A glutamate on one strand of the target, a universal stress protein from Deinococci, lay where two loops of the starting nanobody met: CDR1 offered it a backbone hydrogen bond, while CDR3 set a leucine against it and a like-charged aspartate nearby. The binder's CDR2 rested on a target loop rich in leucine and proline.

Target sequence: MYKRILLPTDGSPCSEKALRQGLELAKTLGAQATVLYVIEDPTAHLPLLPEGVPYEVQLYEDLRRSADAALARAKEIADEVGVPVRTEQLEGLPVPAIVEAAKAYDLVVMGTHGRTGMEKLLLGSVTDGVLHRTHTPVLVVRCA

Starting nanobody: EVQLVESGGGLVQAGGSLRLSCVASGIIVRFSRLAWYRQPPGNERDWVATIRGDQTVYADSVKGRFTVSRDNAKNTLYLQMNSLEPEDTATYYCWDYLNRIWGQGTLVTVSS

Structure prediction before any mutation:
């Protein structure tokens, strides 16, 4: 049934809990697992400078480093579960990027919240946005 | 793996037009900060234009003559070059800022 599973992560404990459960599901089903980190440029709303080189070159290096760390952690979790995983990173806004990526997958597994951790809300803004926009089935893992 | 492949270069007379393509894999062109650069024979690479989202910026030397566009369904970046001059002769490259990846380039030769 589910042969290709997308596992978005932002490196938060909630996303890692969802990741672990999604990887266990992939192992049980014999499905291919792909972990996705979306790199969001916080300056995307600012005017584009000549040559497009932002005054925030260090910011880009920090964003890349954060993505690498989150994906490395995801591989550690996959090793603990005993399932191989592909890792991907994409530049973009989380909701549109996950919705676009999900078109190539049979299932998306997400936590209820992300890095911002707005605990008073039932669902974080990314998970809520993906649920409203994707046609791909979504498994939501409760963090609390 | 990120890969960028340019095409569409060739020989054109001054005043002519060409459209270059950069087909991407491993990134989503719609969301990426991408650029066109060019390298004239025997010189360093010069910036031509950058696109991010709905914003595009151009080098002064190409404003009004060159236009960047995208085809999101084909994951492809384009450079429309009009009113070409011999000074536009160069190998043209696309560039992905986040991954720091160049394409292989496509040669444009503008004859007098």
């Amino acid at each position: 049934m589910y042969k290709r599973i997308l596992l978005p992560t932002d490196g938060s404990p909630c996303s890692e809990k969802a990741l672990r459960q999604g990887l266990e599901l992939a192992k049980t089903l014999g499905a291919q697992a792909t972990v996705l980190y979306v790199i969001e440029d916080p300056t995307a709303h600012l005017p584009l400078l000549p040559e497009g080189v932002p005054y925030e070159v260090q910011l880009y290096e920090d964003l890349r480093r954060s993505a690498d760390a989150a994906l490395a952690r995801a591989k550690e979790i996959a090793d603990e579960v005993g399932v191989p995983v592909r890792t991907e990173q994409l530049e973009g806004l989380p909701v549109p990027a996950i919705v676009e990526a999900a078109k190539a997958y049979d299932l998306v597994v997400m936590g209820t919240h992300g890095r911002t951790g707005m605990e008073k809300l039932l669902l974080g803004s990314v998970t809520d946005g993906v649920l409203h926009r994707t046609h791909t089935p979504v498994l939501v893992v409760r963090c609390a | 793996e990120v890969q960028l492949v340019e095409s569409g270069g060739g020989l054109v007379q001054a005043g002519g037009s060409l459209r270059l393509s950069c087909v991407a894999s491993g990134i989503i062109v719609r969301f990426s900060r991408l650029a066109w650069y060019r390298q004239p024979p025997g010189n360093e690479r010069d910036w031509v234009a950058t696109i991010r989202g709905d914003q595009t910026v151009y080098a002064d030397s190409v404003k009004g003559r060159f236009t960047v566009s995208r085809d999101n369904a084909k994951n492809t970046l384009y450079l429309q070059m009009n009113s070409l001059e011999p000074e536009d002769t160069a190998t043209y490259y696309c560039w992905d800022y986040l991954n720091r990846i160049w394409g292989q380039g496509t040669l444009v030769t503008v004859s007098s």

All structures and outcomes here were computed from models of the interface, not measured. Residues are numbered sequentially along each chain, not by an antibody scheme.

## Round 1: N99F

The CDR3 swap N99F ranked higher than the start and became the running best. The binder's Asn99 had only grazed target Gln89, whereas Phe99 lay against both Gln89 and Ile39. Covering that nonpolar strand surface probably outweighed the packing lost by binder Arg33 and Leu98.

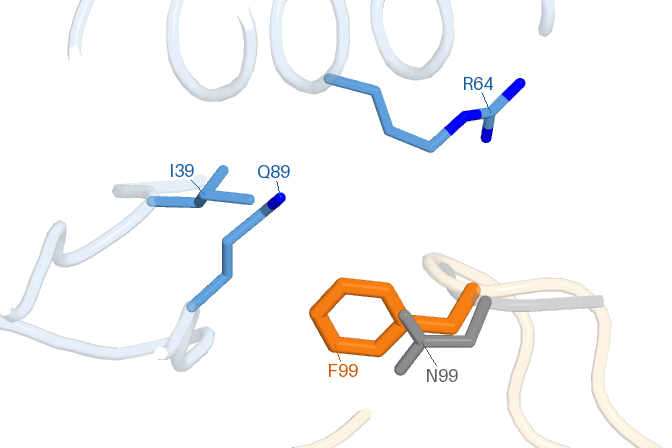
N99F beside target Ile39, Arg64 and Gln89, with the old side chain gray, the new one orange and target residues blue. The close-ups each come from a single predicted structure, whose polar contacts are dashed; some don't hold up in repeat predictions, and the text doesn't count them.

## Round 2: G26F and R52K

Together, G26F and R52K ranked far lower, and the binder could not be placed reliably. Its Gly26 had skimmed target Gln89 and Leu90, while its Arg52 had hydrogen-bonded to the backbone of target Thr43 and Leu46. Lysine may not reproduce arginine's spread of donors, or phenylalanine may have crowded the strand.

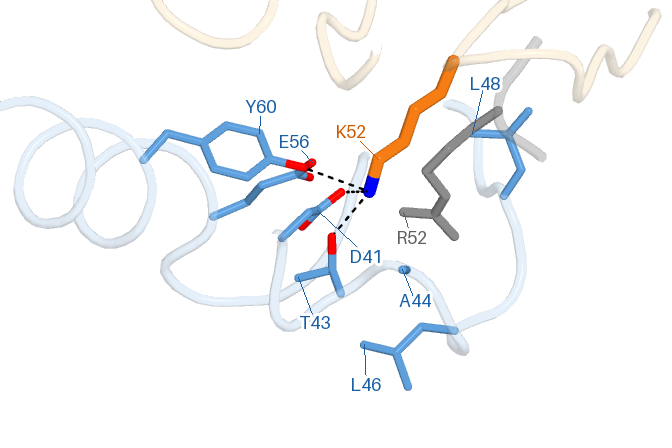
R52K with target Thr43, Ala44, Leu46 and Leu48.

## Round 3: F31Y

With F31Y in CDR1, the ranking stayed about level, and the swap was not kept. Both rings rested on target Gly92 and Pro96, with tyrosine exchanging Ala97 for Leu93. Binder Ile28 picked up target Ala97, and binder Arg30 lost its salt bridge to target Glu100. The patch appeared to accept either ring.

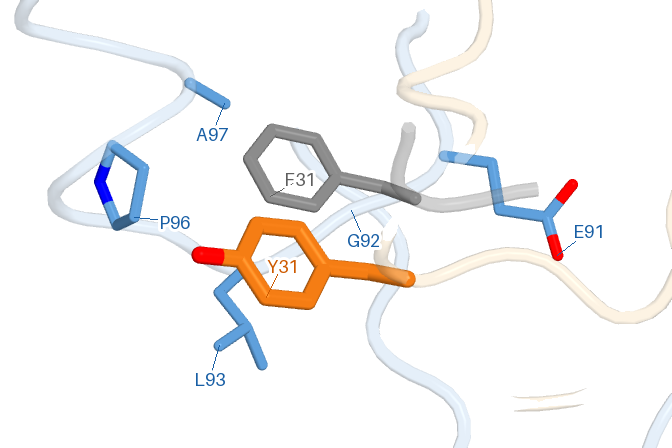
F31Y with target Gly92, Leu93, Pro96 and Ala97.

## Round 4: S32N

S32N ranked far lower than the running best, leaving no dependable model of the complex. The binder's Ser32 had only brushed target Glu91, so its contacts did not explain the drop. There may have been room for only a small side chain.

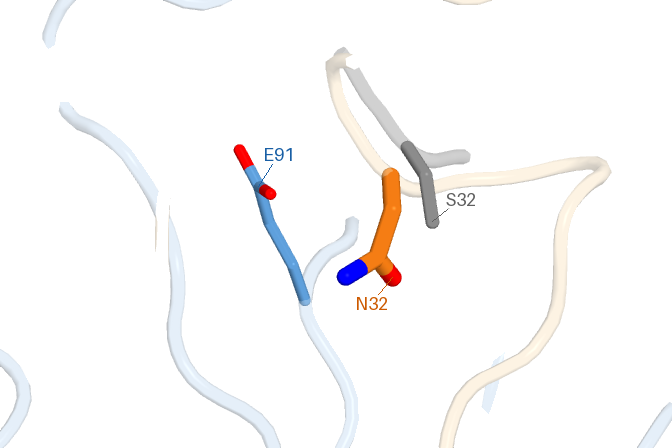
S32N beside target Glu91.

## Round 5: F31Y, R33L and R52N

Combining F31Y, R33L and R52N sent the design far lower, with its placement uncertain. Binder Arg33 had touched target Leu48 and hydrogen-bonded to Tyr60, and binder Arg52 had held the target loop's backbone. Since F31Y alone was neutral, suspicion fell on replacing the long arginines with shorter, uncharged residues.

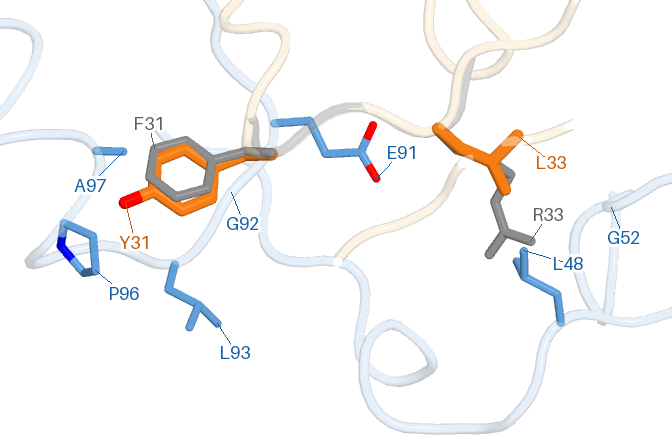
F31Y and R33L, laid onto the earlier design's pose, with target Leu48, Gly52, Glu91 and Pro96.

## Round 6: Y97Q and R100Q

The CDR3 pair Y97Q and R100Q ranked lower. Binder Gln97 kept tyrosine's contact with target Tyr60 and added a hydrogen bond to it, while position 100 stayed at the fringe of target Arg64. Farther off, binder Gln55 lost its hold on target Leu46 and Pro47. The new bond apparently did not repay the loss of a ring, a charge or those loop contacts.

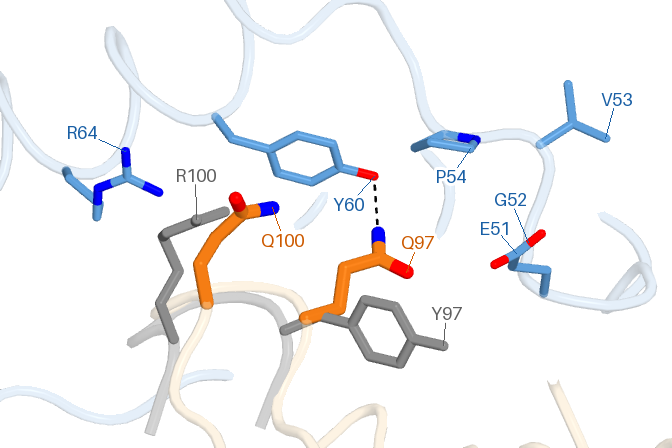
Y97Q and R100Q with target Pro54, Tyr60 and Arg64.

## Round 7: R33I

On its own, R33I ranked far lower and yielded no trustworthy pose. Isoleucine might suit target Leu48, but its short, branched side chain cannot supply arginine's hydrogen bond to target Tyr60. This single swap suggested that the position needed reach, polarity or positive charge.

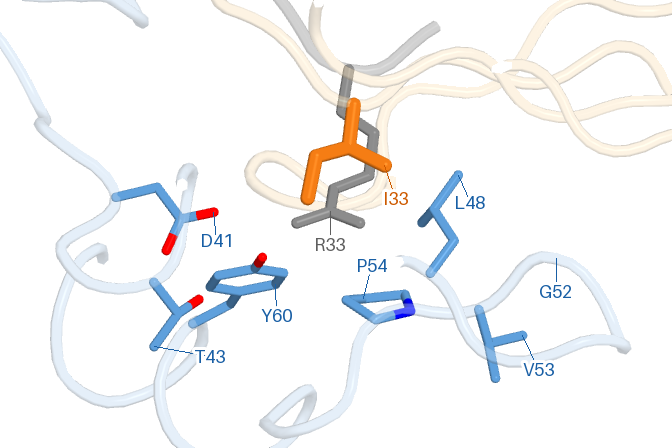
R33I with target Asp41, Leu48, Gly52 and Tyr60.

## Round 8: Q55L and Y97Q

A lower ranking followed Q55L with Y97Q. Binder Leu55 still lay against target Pro47 and Leu48 but could not make glutamine's hydrogen bonds to the Leu46 and Leu48 backbone. Binder Gln97 this time scarcely reached target Tyr60. Either loss could have mattered, despite a salt bridge gained between binder Arg100 and target Glu61.

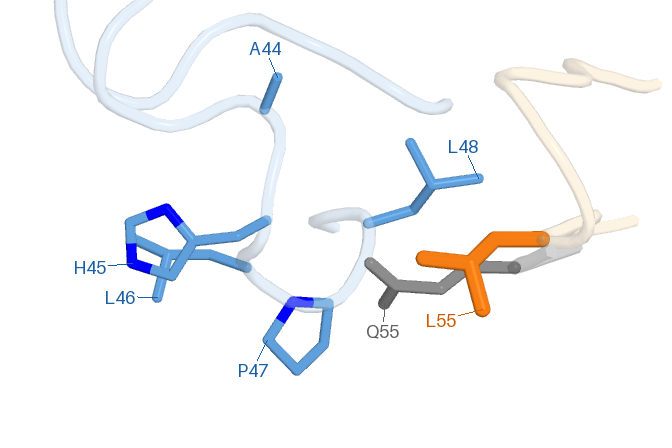
Q55L with target Leu46, Pro47 and Leu48.

## Round 9: F99P

F99P ranked far lower. The binder's Pro99 touched target Tyr60 in place of Ile39 and Gln89, and neighbouring Leu98 lost its backbone hydrogen bond to target Arg64. Binder Gln55 also lost loop contacts. Besides removing the aromatic surface, proline probably distorted CDR3.

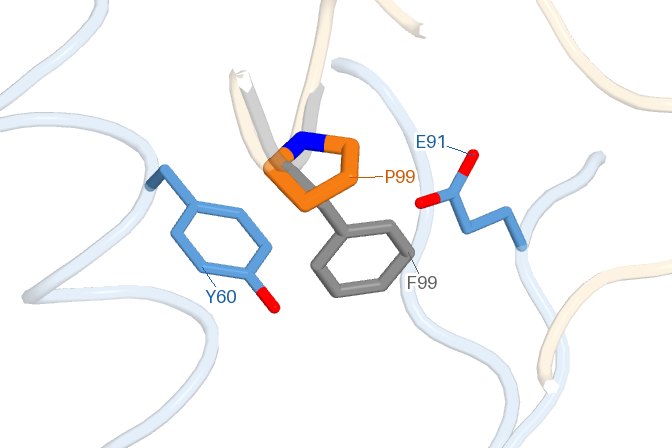
F99P, with the old binder laid onto the new pose, beside target Tyr60 and Glu91.

## Round 10: Q55G and L98G

The swaps Q55G and L98G left the design far lower and without a credible pose. Binder Leu98 had nestled among target Ile39, Tyr60 and Glu91, and binder Gln55 had bonded to the target loop. Glycine removed both side chains and may also have loosened the binder's loops.

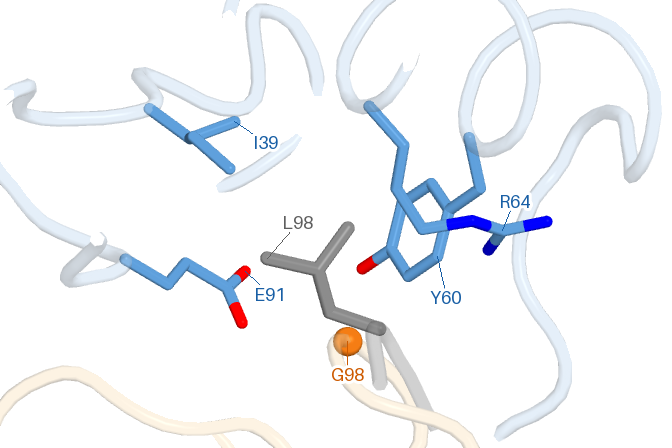
L98G, laid onto the earlier design's pose, with target Ile39, Tyr60, Arg64 and Glu91.

## Round 11: S32Y and R100K

S32Y with R100K ranked far lower, and the complex could not be modelled with confidence. Binder Ser32 and Arg100 had made only glancing contact with target Glu91 and Arg64, respectively. Crowding at position 32 would fit round 4, although the lysine's share remained unknown.

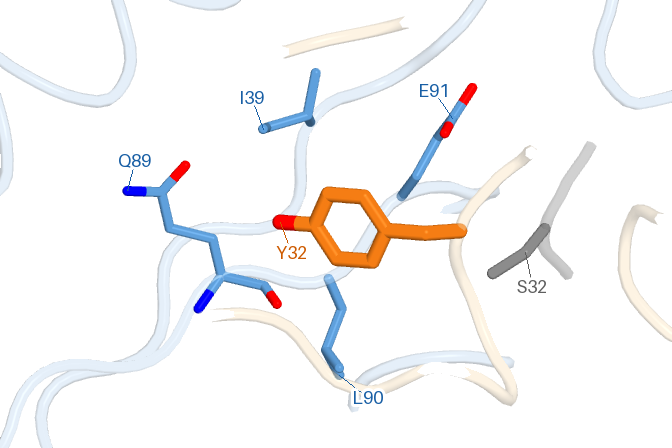
S32Y with target Ile39, Gln89, Leu90 and Glu91.

## Round 12: R33I, R52H and Q55I

The design carrying R33I, R52H and Q55I ranked far lower, again with no reliable placement. The replaced binder residues had hydrogen-bonded to target Tyr60 and to the backbone of Thr43, Leu46 and Leu48. R33I had already caused such a fall alone, so little could be inferred about the other swaps.

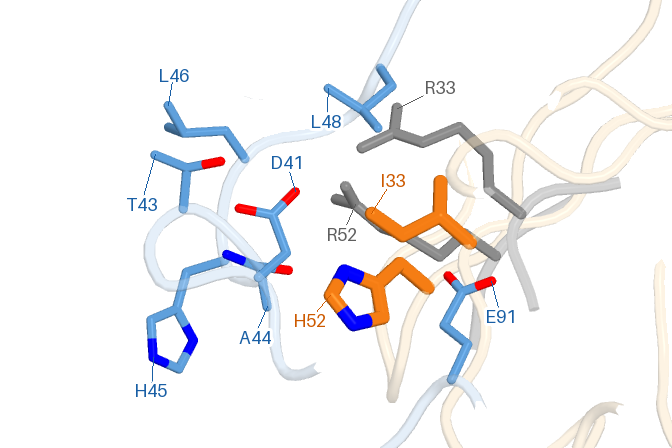
R52H and R33I with target Asp41, Thr43, Leu46 and Leu48.

## Round 13: G26N and R30E

In CDR1, G26N and R30E ranked far higher, and both joined Phe99 in the running best. Binder Asn26 hydrogen-bonded to the backbone of target Gln89, and the main chains of binder Asn26 and Ile28 paired with that of target Glu91. Binder Glu30 made no steady contact, giving up arginine's salt bridge to target Glu100. Pairing along the strand was the likely benefit, though neither swap was tested alone.

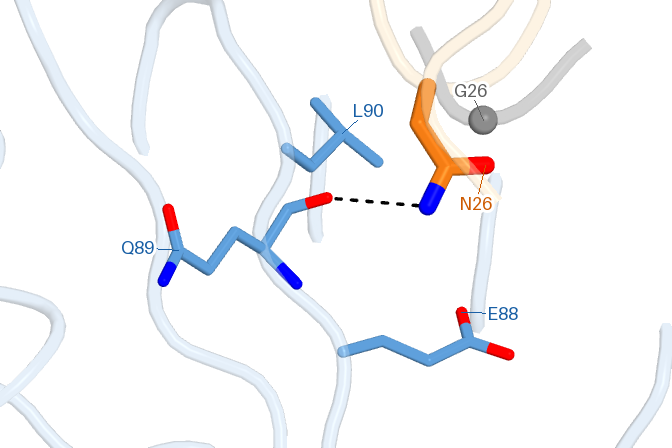
G26N with target Glu88, Gln89 and Leu90.

## Round 14: N26G, L98F and F99N

Adding L98F to the reversions N26G and F99N ranked far lower. The binder's backbone pairing with target Glu91 vanished although Glu30 remained, hinting that it had depended on Asn26. Binder Asn99 lost the ring's packing against the target strands, while Phe98 kept much of leucine's contact, including target Ile39 and Tyr60. The reversions were therefore the likelier cause.

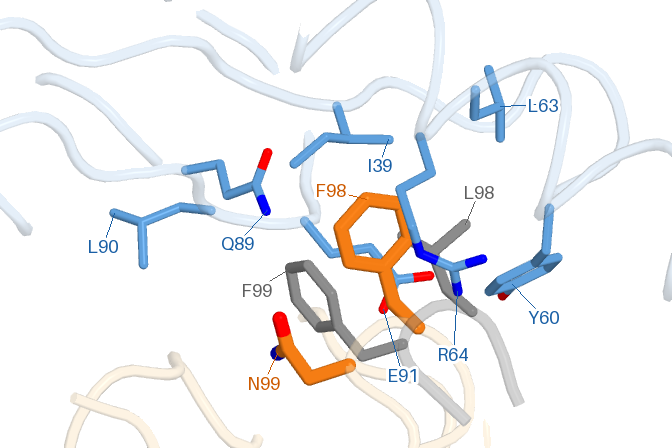
L98F and F99N with target Ile39, Tyr60, Arg64 and Gln89.

## Round 15: F31Y, Y58E and Y97F

F31Y, Y58E and Y97F together ranked higher and were carried forward. Binder Tyr31 kept the same partners, and position 58 had no steady target contact before or after. Lacking the hydroxyl, binder Phe97 lost a hydrogen bond to the backbone of target Glu51 and leaned on that residue instead of Gly52, Pro54 and Tyr60.

In the binder's framework, Tyr37 gained a hydrogen bond to target Glu51 and Trp47 one to the Pro50 backbone, while binder Gln55 lost its bonds to the loop. This shifted grip may explain the gain, but no single swap could be credited.

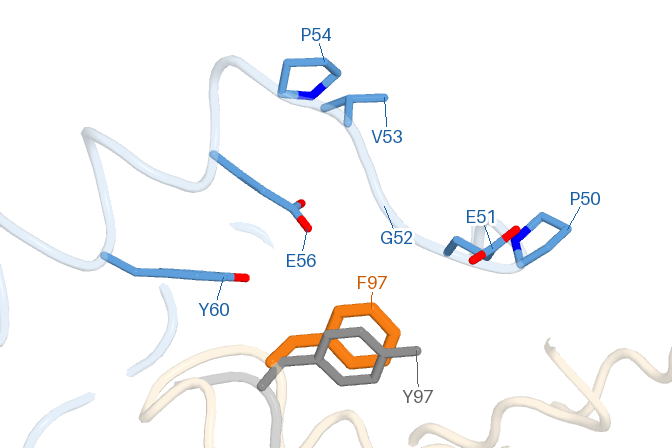
Y97F with target Pro50, Glu51, Gly52 and Tyr60.

## The resulting design

The best design overall carried G26N, R30E, F31Y, Y58E, Y97F and N99F. It ranked far higher than the start, with a confidently predicted interface.

Final nanobody: EVQLVESGGGLVQAGGSLRLSCVASNIIVEYSRLAWYRQPPGNERDWVATIRGDQTVEADSVKGRFTVSRDNAKNTLYLQMNSLEPEDTATYYCWDFLFRIWGQGTLVTVSS

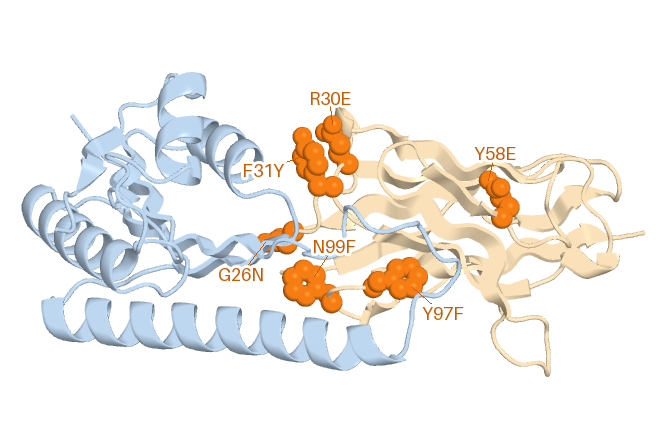
The final complex, with the target pale blue, the binder pale orange and side chains that differ from the start as orange spheres.

Along the target's strands, the predictions favored asparagine at binder position 26, with the backbones of residues 26 and 28 paired to target Glu91. They also favored nonpolar bulk, from binder Leu98 and Phe99, over target Ile39. Either phenylalanine or tyrosine served at binder position 31, over target Gly92 and Pro96.

Toward the target's loop and helix, they favored long hydrogen-bond donors: binder Arg33 for target Tyr60 and, in the final model, Glu56, and binder Arg52 for the loop backbone. Every running best also kept Gln55 and an aromatic residue at 97, though neither position was tested alone.

The clearest things to avoid in the binder were enlarging Ser32, making position 33 aliphatic and placing proline at 99. Designs that replaced Arg52 or Leu98 also ranked far lower, but always alongside other swaps.